Client: The target is the fungal ribosome assembly factor Mrt4.

Target sequence: MPKSKRSTVVALTKTDRKGQDGKDKLIEDIRESADKYDYIWLFSVKDMRNTFLKDVRNDFKSTSRIFLGKNRVMAKALGTTEEEEYKPGVSKIANKLHKEVGLLFTNKPYDEVVDFFAKYSQPDYARSGTVATQTVSLPEGPVKRGVDPAPHNMEPLLRSLGMPTSLVNGIVTLPIPYTICKEGDTLTTNQAHLLKLFYYQLAEFRVDLLSCYHDGDVKILKEE

Starting minibinder: MSYFFELFIERAKNILALASINQLSDEQYEEAAEKMKKILLESKDGKEMLERIEKLMEEFGFPDYATEYFLDKMAEAYEDYLSQ

A model of the two together, with the target as the first chain:
Amino acid sequence: MPKSKRSTVVALTKTDRKGQDGKDKLIEDIRESADKYDYIWLFSVKDMRNTFLKDVRNDFKSTSRIFLGKNRVMAKALGTTEEEEYKPGVSKIANKLHKEVGLLFTNKPYDEVVDFFAKYSQPDYARSGTVATQTVSLPEGPVKRGVDPAPHNMEPLLRSLGMPTSLVNGIVTLPIPYTICKEGDTLTTNQAHLLKLFYYQLAEFRVDLLSCYHDGDVKILKEE
Amino acid sequence: MSYFFELFIERAKNILALASINQLSDEQYEEAAEKMKKILLESKDGKEMLERIEKLMEEFGFPDYATEYFLDKMAEAYEDYLSQ
Repeated sequence: MPKSKRSTVVALTKTDRKGQDGKDKLIEDIRESADKYDYIWLFSVKDMRNTFLKDVRNDFKSTSRIFLGKNRVMAKALGTTEEEEYKPGVSKIANKLHKEVGLLFTNKPYDEVVDFFAKYSQPDYARSGTVATQTVSLPEGPVKRGVDPAPHNMEPLLRSLGMPTSLVNGIVTLPIPYTICKEGDTLTTNQAHLLKLFYYQLAEFRVDLLSCYHDGDVKILKEE
Repeated sequence: MSYFFELFIERAKNILALASINQLSDEQYEEAAEKMKKILLESKDGKEMLERIEKLMEEFGFPDYATEYFLDKMAEAYEDYLSQ
């Protein structure tokens, strides 16, 4: 599990404002859900998007409960050893609470949950440090963002990001075609910024289901 | 507003959506998200930001563990933003 980097933020936060009562409540609520629901899913919350989460909320709110909290507290609620586990076999999923994950408790059938999350995807902007999935080039001449001309006051930003633009009669203009990125590039921060400015969504957002507990068994869907 | 600050705002909205999934209706989420965006834009520093966010979470009735989770994730997101 990644540790919080609190040393650089200590002046910005107060540690343990609520203390032990908050931890006890989380444990109680998780155990109540473990009694109520047959399935416990581990899912990744890394790079979640709020627009998708509205859909998950609407479809799962009445049939499910989602928990987000410190992994150690959630693992304690379920029990990390066979002796301590709250339900038979649940320690197997408790020991997988690492990194940025959440718990989904539900009585929805296994295949229904898998199908919902597997079919969901949205175009998304690629982040710096990821690999470009396609080559993106802008044509010579007047520069456009979608259907609109780039505002003339954007020209200095575009130049600072590496585009050889100039103003021709107040119009942001490329003298030659410009390639923002090539397929296979590890995107720089400048390249990622340009892709977003020009509305090129080279990534795909998707929710990862990692494992599922049911009736003493844990099935692994994805390692992470 | 800088590119990296816009990414920080987006990350904050996503964290709020996760923290509120069992707590808020869609309408309540939109209200909280707009108030949070205002906090992010107006706050002088991270301390003011986190204090105002904590009060926002209390206003919407979040349990203490959800508030604590949200504050930890916001502190992490803000630190990442500052490192850019």

Consultant: All binding outcomes here are judged from predicted structures, so both are computed rather than measured.

Client: What does the binder mutation D64Y do to target engagement?

Consultant: Probably stronger engagement, so this variant becomes the template. In helix 4, D64 rests against target K18; tyrosine keeps that contact and reaches G19 too. The broader ring plausibly covers more of this target helix.

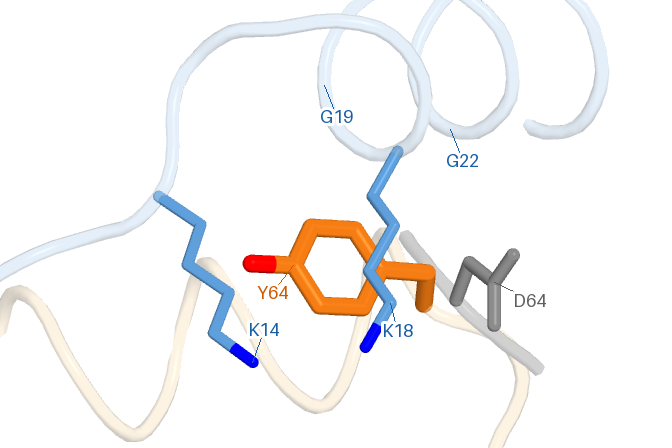
D64Y, with the old side chain in gray, the new one in orange, and target K14, K18, G19 and G22 in blue. In every panel, a dashed line is a polar contact in that particular model; the text follows the consensus of the predictions, so the two can differ.

Client: What's the binding outcome of Y69L?

Consultant: A predicted reduction, so Y69 stays. Either side chain in this helix 4 position meets target L68 and G69. Elsewhere, contacts with target V56, R65 and D29 drop away, and new ones with K70 apparently don't compensate.

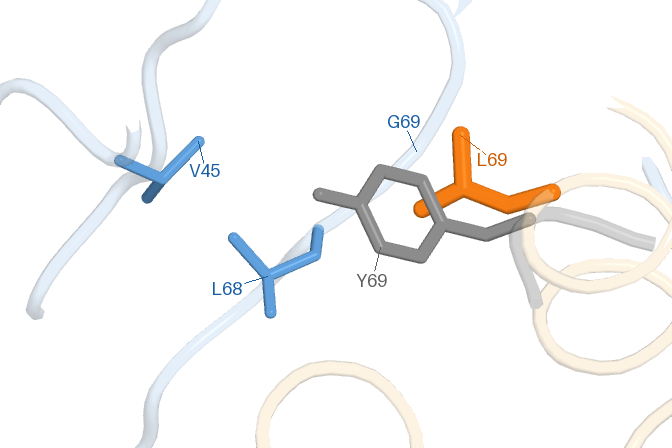
Y69L beside target V45, L68 and G69.

Client: Is the I21M variant a better binder than the template?

Consultant: No, they're predicted to be on par, and I21 stays. At this loop position, methionine keeps target V56, R57 and I66 but loses L53. A flexible hydrophobic chain seems an adequate substitute.

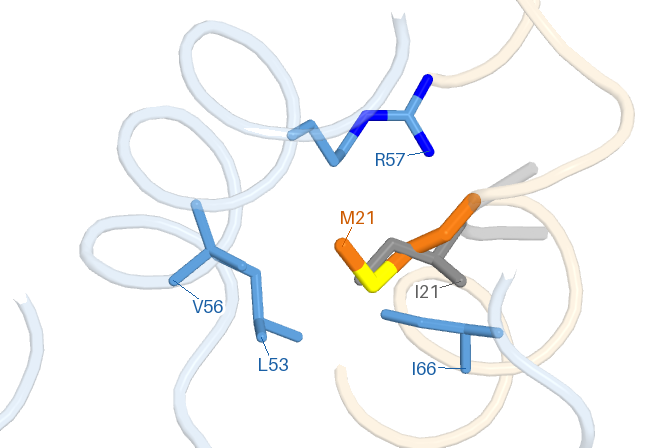
I21M with target L53, V56, R57 and I66.

Client: What consequence does A75F have for binding?

Consultant: Essentially none is expected, so A75 remains. From helix 4, alanine touches target V9, and phenylalanine adds K5. Contacts elsewhere come and go, with no evident net benefit.

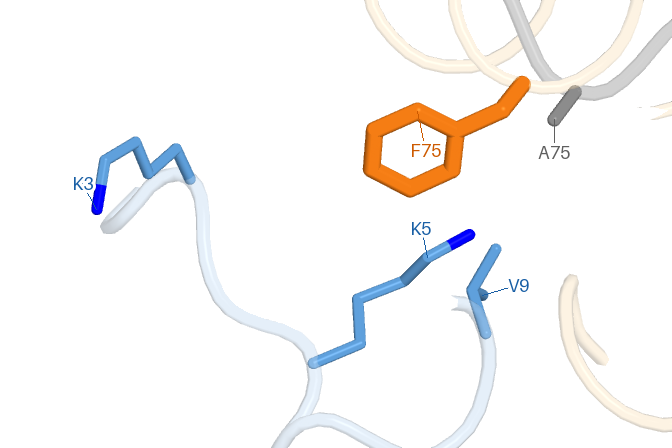
A75F near target K3, K5 and V9.

Client: Does N22D weaken or strengthen the grip?

Consultant: Neither; the modelled grip is essentially unchanged, and the template stands. Both loop residues hydrogen-bond to the backbone of target I66. Aspartate turns the contact with target R65 into a salt bridge, and the pose shifts. The cost of stripping water from the charges may cancel their attraction.

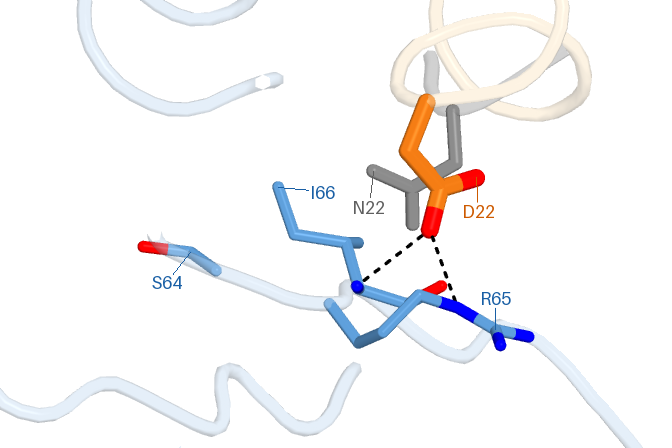
N22D alongside target S64, R65 and I66.

Client: What do you predict for E58Q?

Consultant: Probably no change in engagement, so E58 stays. Neutral glutamine gives up the salt bridge from helix 3 to target K18 and only grazes that lysine, suggesting the bridge contributes little.

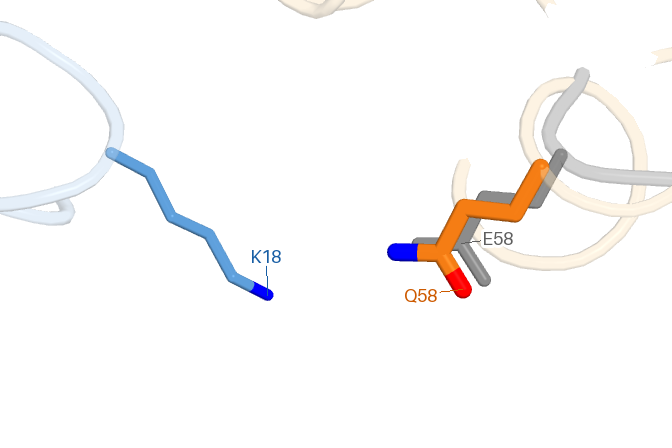
E58Q next to target K18.

Client: What's the outcome of Y69I?

Consultant: A reduction in predicted binding, so tyrosine stays again. Isoleucine retains target L68 and G69 and adds K70, but binder K73 loses its salt bridge to target E100. Since leucine also falls short, I infer that tyrosine's flat ring or hydroxyl supplies something aliphatic chains lack.

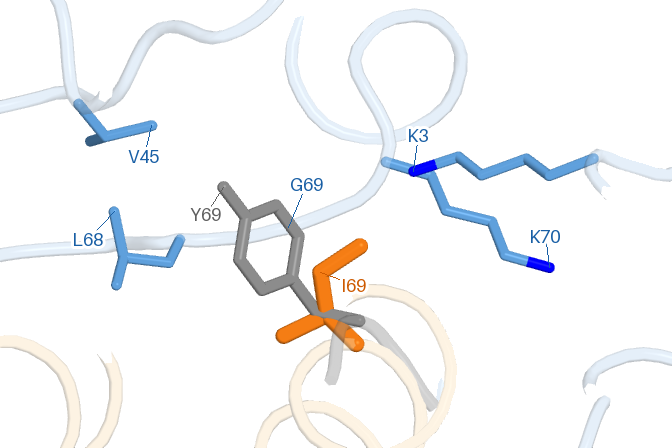
Y69I with target V45, L68, G69 and K70.

Client: Does the A75Y variant bind better than the template?

Consultant: No, they're computed to be on par, and alanine remains. Tyrosine still contacts only target V9, while the binder repositions, gaining target M1 and K196 and losing a contact with R6. Neither aromatic ring offers a clear advantage here.

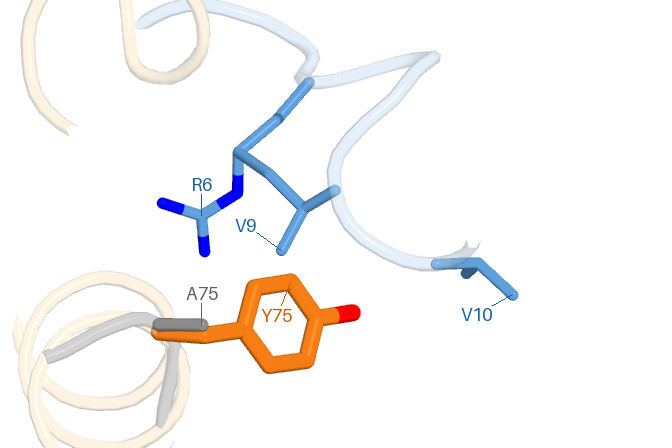
A75Y near target R6, V9 and V10.

Client: What consequence does N14I have?

Consultant: Predicted binding becomes stronger, and the template is now D64Y/N14I. In helix 1, asparagine hydrogen-bonds to the backbone of target M48 and N50; isoleucine simply nestles against both. A nonpolar chain beside methionine may be worth more than hydrogen bonds that water can also supply.

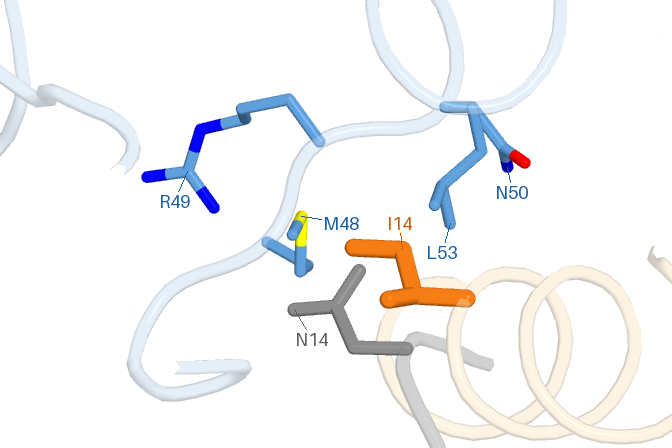
N14I beside target M48, R49, N50 and L53.

Client: Does N22F loosen or tighten the grip?

Consultant: It's expected to tighten it, so N22F joins the template. The backbone hydrogen bond to target I66 goes, but the ring keeps contact with R65 and I66 and extends to V56, R57, F60, K61 and S64. It likely fills a patch of hydrophobic residues and lysine and arginine stems that asparagine and aspartate leave uncovered.

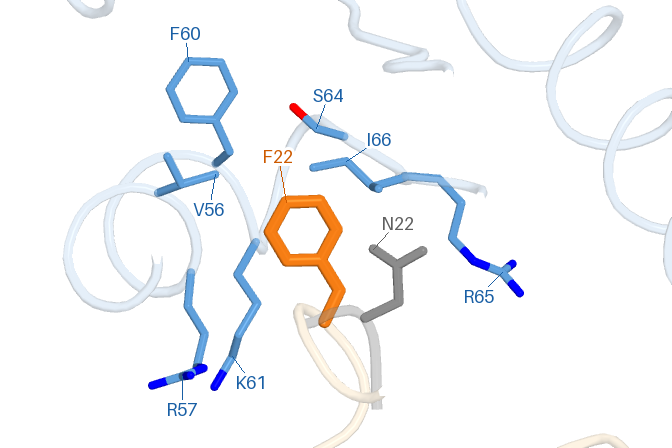
N22F among target V56, R57, F60, K61, S64, R65 and I66.

Client: How does I14N affect engagement?

Consultant: Probably weaker engagement, so I14 stays. Restoring asparagine brings back a hydrogen bond to the backbone of target N50 but forfeits packing against M48. Binder F22 and D26 also lose contacts. The preference for isoleucine thus holds with or without F22.

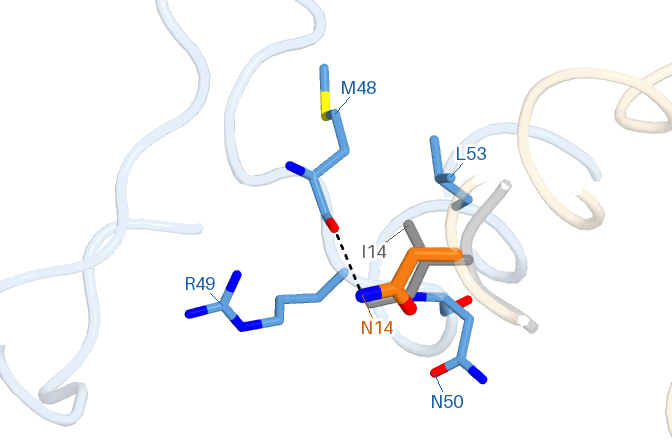
I14N with target M48, R49, N50 and L53.

Client: What's the binding outcome of Y3R?

Consultant: No meaningful shift is predicted, and Y3 is kept. This helix 1 tyrosine leans on target H193, whereas arginine finds no lasting partner and the binder settles differently. That ring contact appears dispensable.

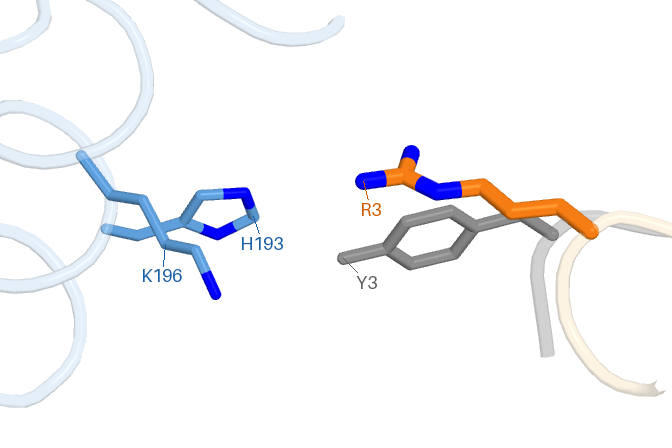
Y3R near target H193 and K196.

Client: Is the Y65W variant a better binder than the template?

Consultant: No, it's predicted to be poorer, so Y65 stays. From helix 4, tyrosine lies against target K25, L26 and D29 and hydrogen-bonds to D29 and R65. Tryptophan meets target L26, F67 and L68 without those bonds. The missing hydroxyl and extra bulk may both matter.

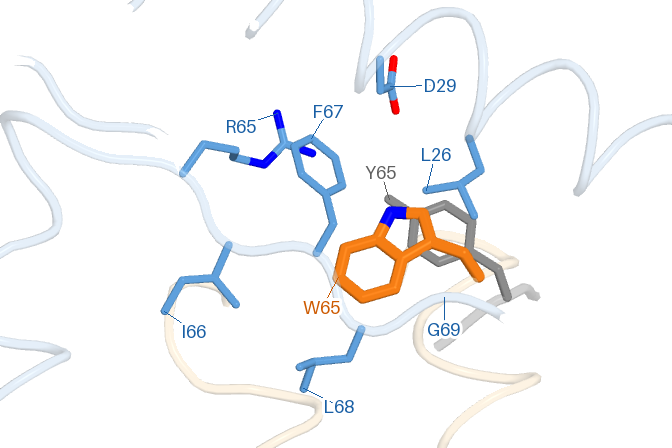
Y65W among target L26, D29, R65, F67 and L68.

Client: What does E79V do to binding?

Consultant: Modelled binding is about the same, so E79 remains. This helix 4 glutamate merely brushes target R6, and valine makes no consistent contact, leaving little to lose or gain.

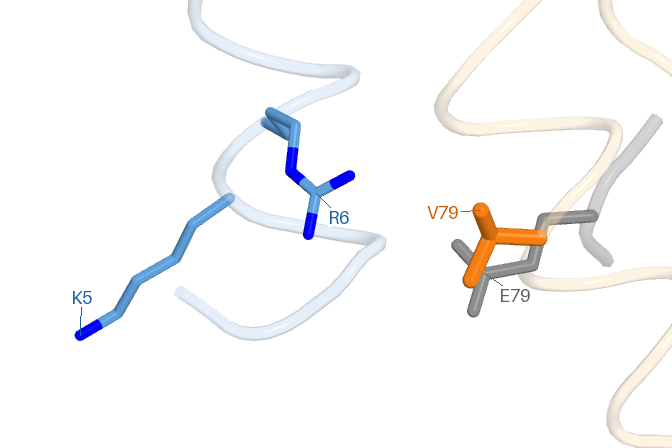
E79V near target K5 and R6.

Client: Does D72S weaken or strengthen the grip?

Consultant: Neither, by prediction, and D72 stays. Serine removes a salt bridge from helix 4 to target K70, while contacts with target R57 and L12 appear elsewhere. Those may compensate, or the bridge may be worth little.

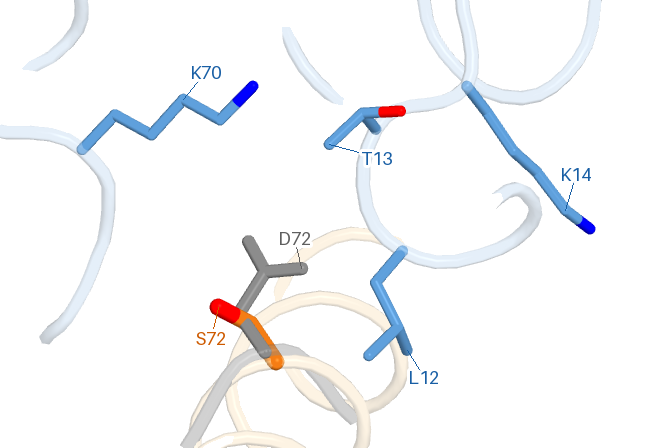
D72S with target L12, T13, K14 and K70.

Client: What do you predict for I21W?

Consultant: Probably weaker engagement, so isoleucine is retained. Tryptophan keeps target L53, V56 and I66, trading R57 for L68. The contacts alone don't explain the drop, though with methionine tolerated, a large rigid ring may fit less comfortably.

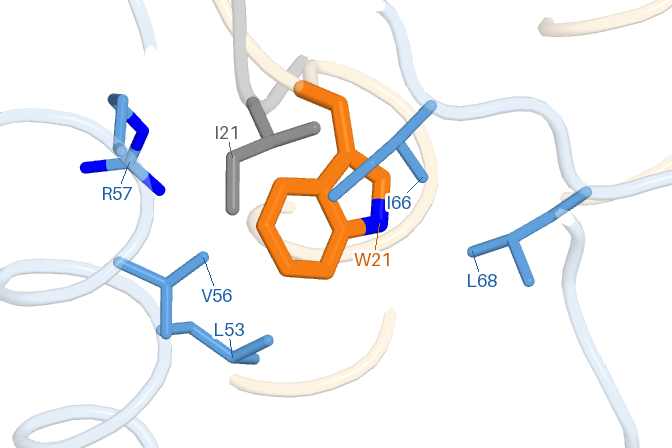
I21W among target L53, V56, R57, I66 and L68.

Client: What's the binding outcome of L18V?

Consultant: A large predicted reduction, so L18 stays. From helix 1, leucine reaches a hydrophobic cluster of target V45, M48, L53 and L68. Valine, one carbon shorter, loses V45, and the binder shifts. Leucine's reach seems important for seating the interface.

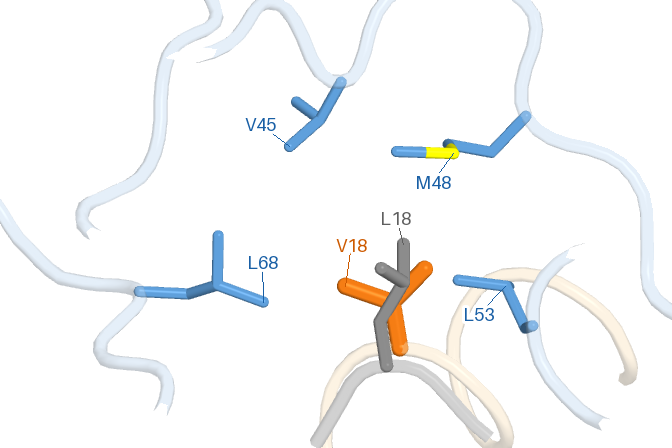
L18V with target V45, M48, L53 and L68.

Client: Which design comes out best overall?

Consultant: D64Y/N14I/N22F, which is predicted to bind far better than the start, with a confidently modelled interface.

Its sequence: MSYFFELFIERAKIILALASIFQLSDEQYEEAAEKMKKILLESKDGKEMLERIEKLMEEFGFPYYATEYFLDKMAEAYEDYLSQ

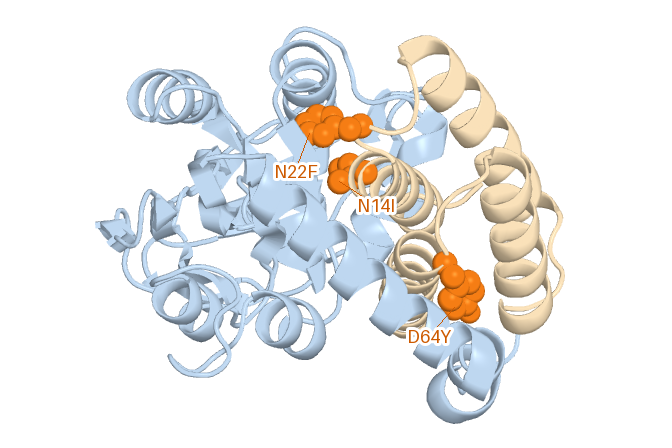
The final complex, with the target in pale blue, the binder in pale orange and the D64Y/N14I/N22F side chains as orange spheres.

Client: What does this target want from a binder?

Consultant: The predictions favor well-fitted hydrophobic side chains on binder helix 1 and the following loop: I14 against target M48, L18 reaching target V45, isoleucine or methionine at 21, and F22 across the target patch around V56, F60 and I66. On helix 4 they favor tyrosines: Y64 against target K18, Y65 hydrogen-bonding to target D29 and R65, and Y69 on target L68.

They argue against shortening binder L18, returning to small polar residues at 14 or 22, putting tryptophan at 21 or 65, and using leucine or isoleucine at 69. The individual salt bridges at binder 58 and 72, and the mutations tried at 3, 75 and 79, make little predicted difference.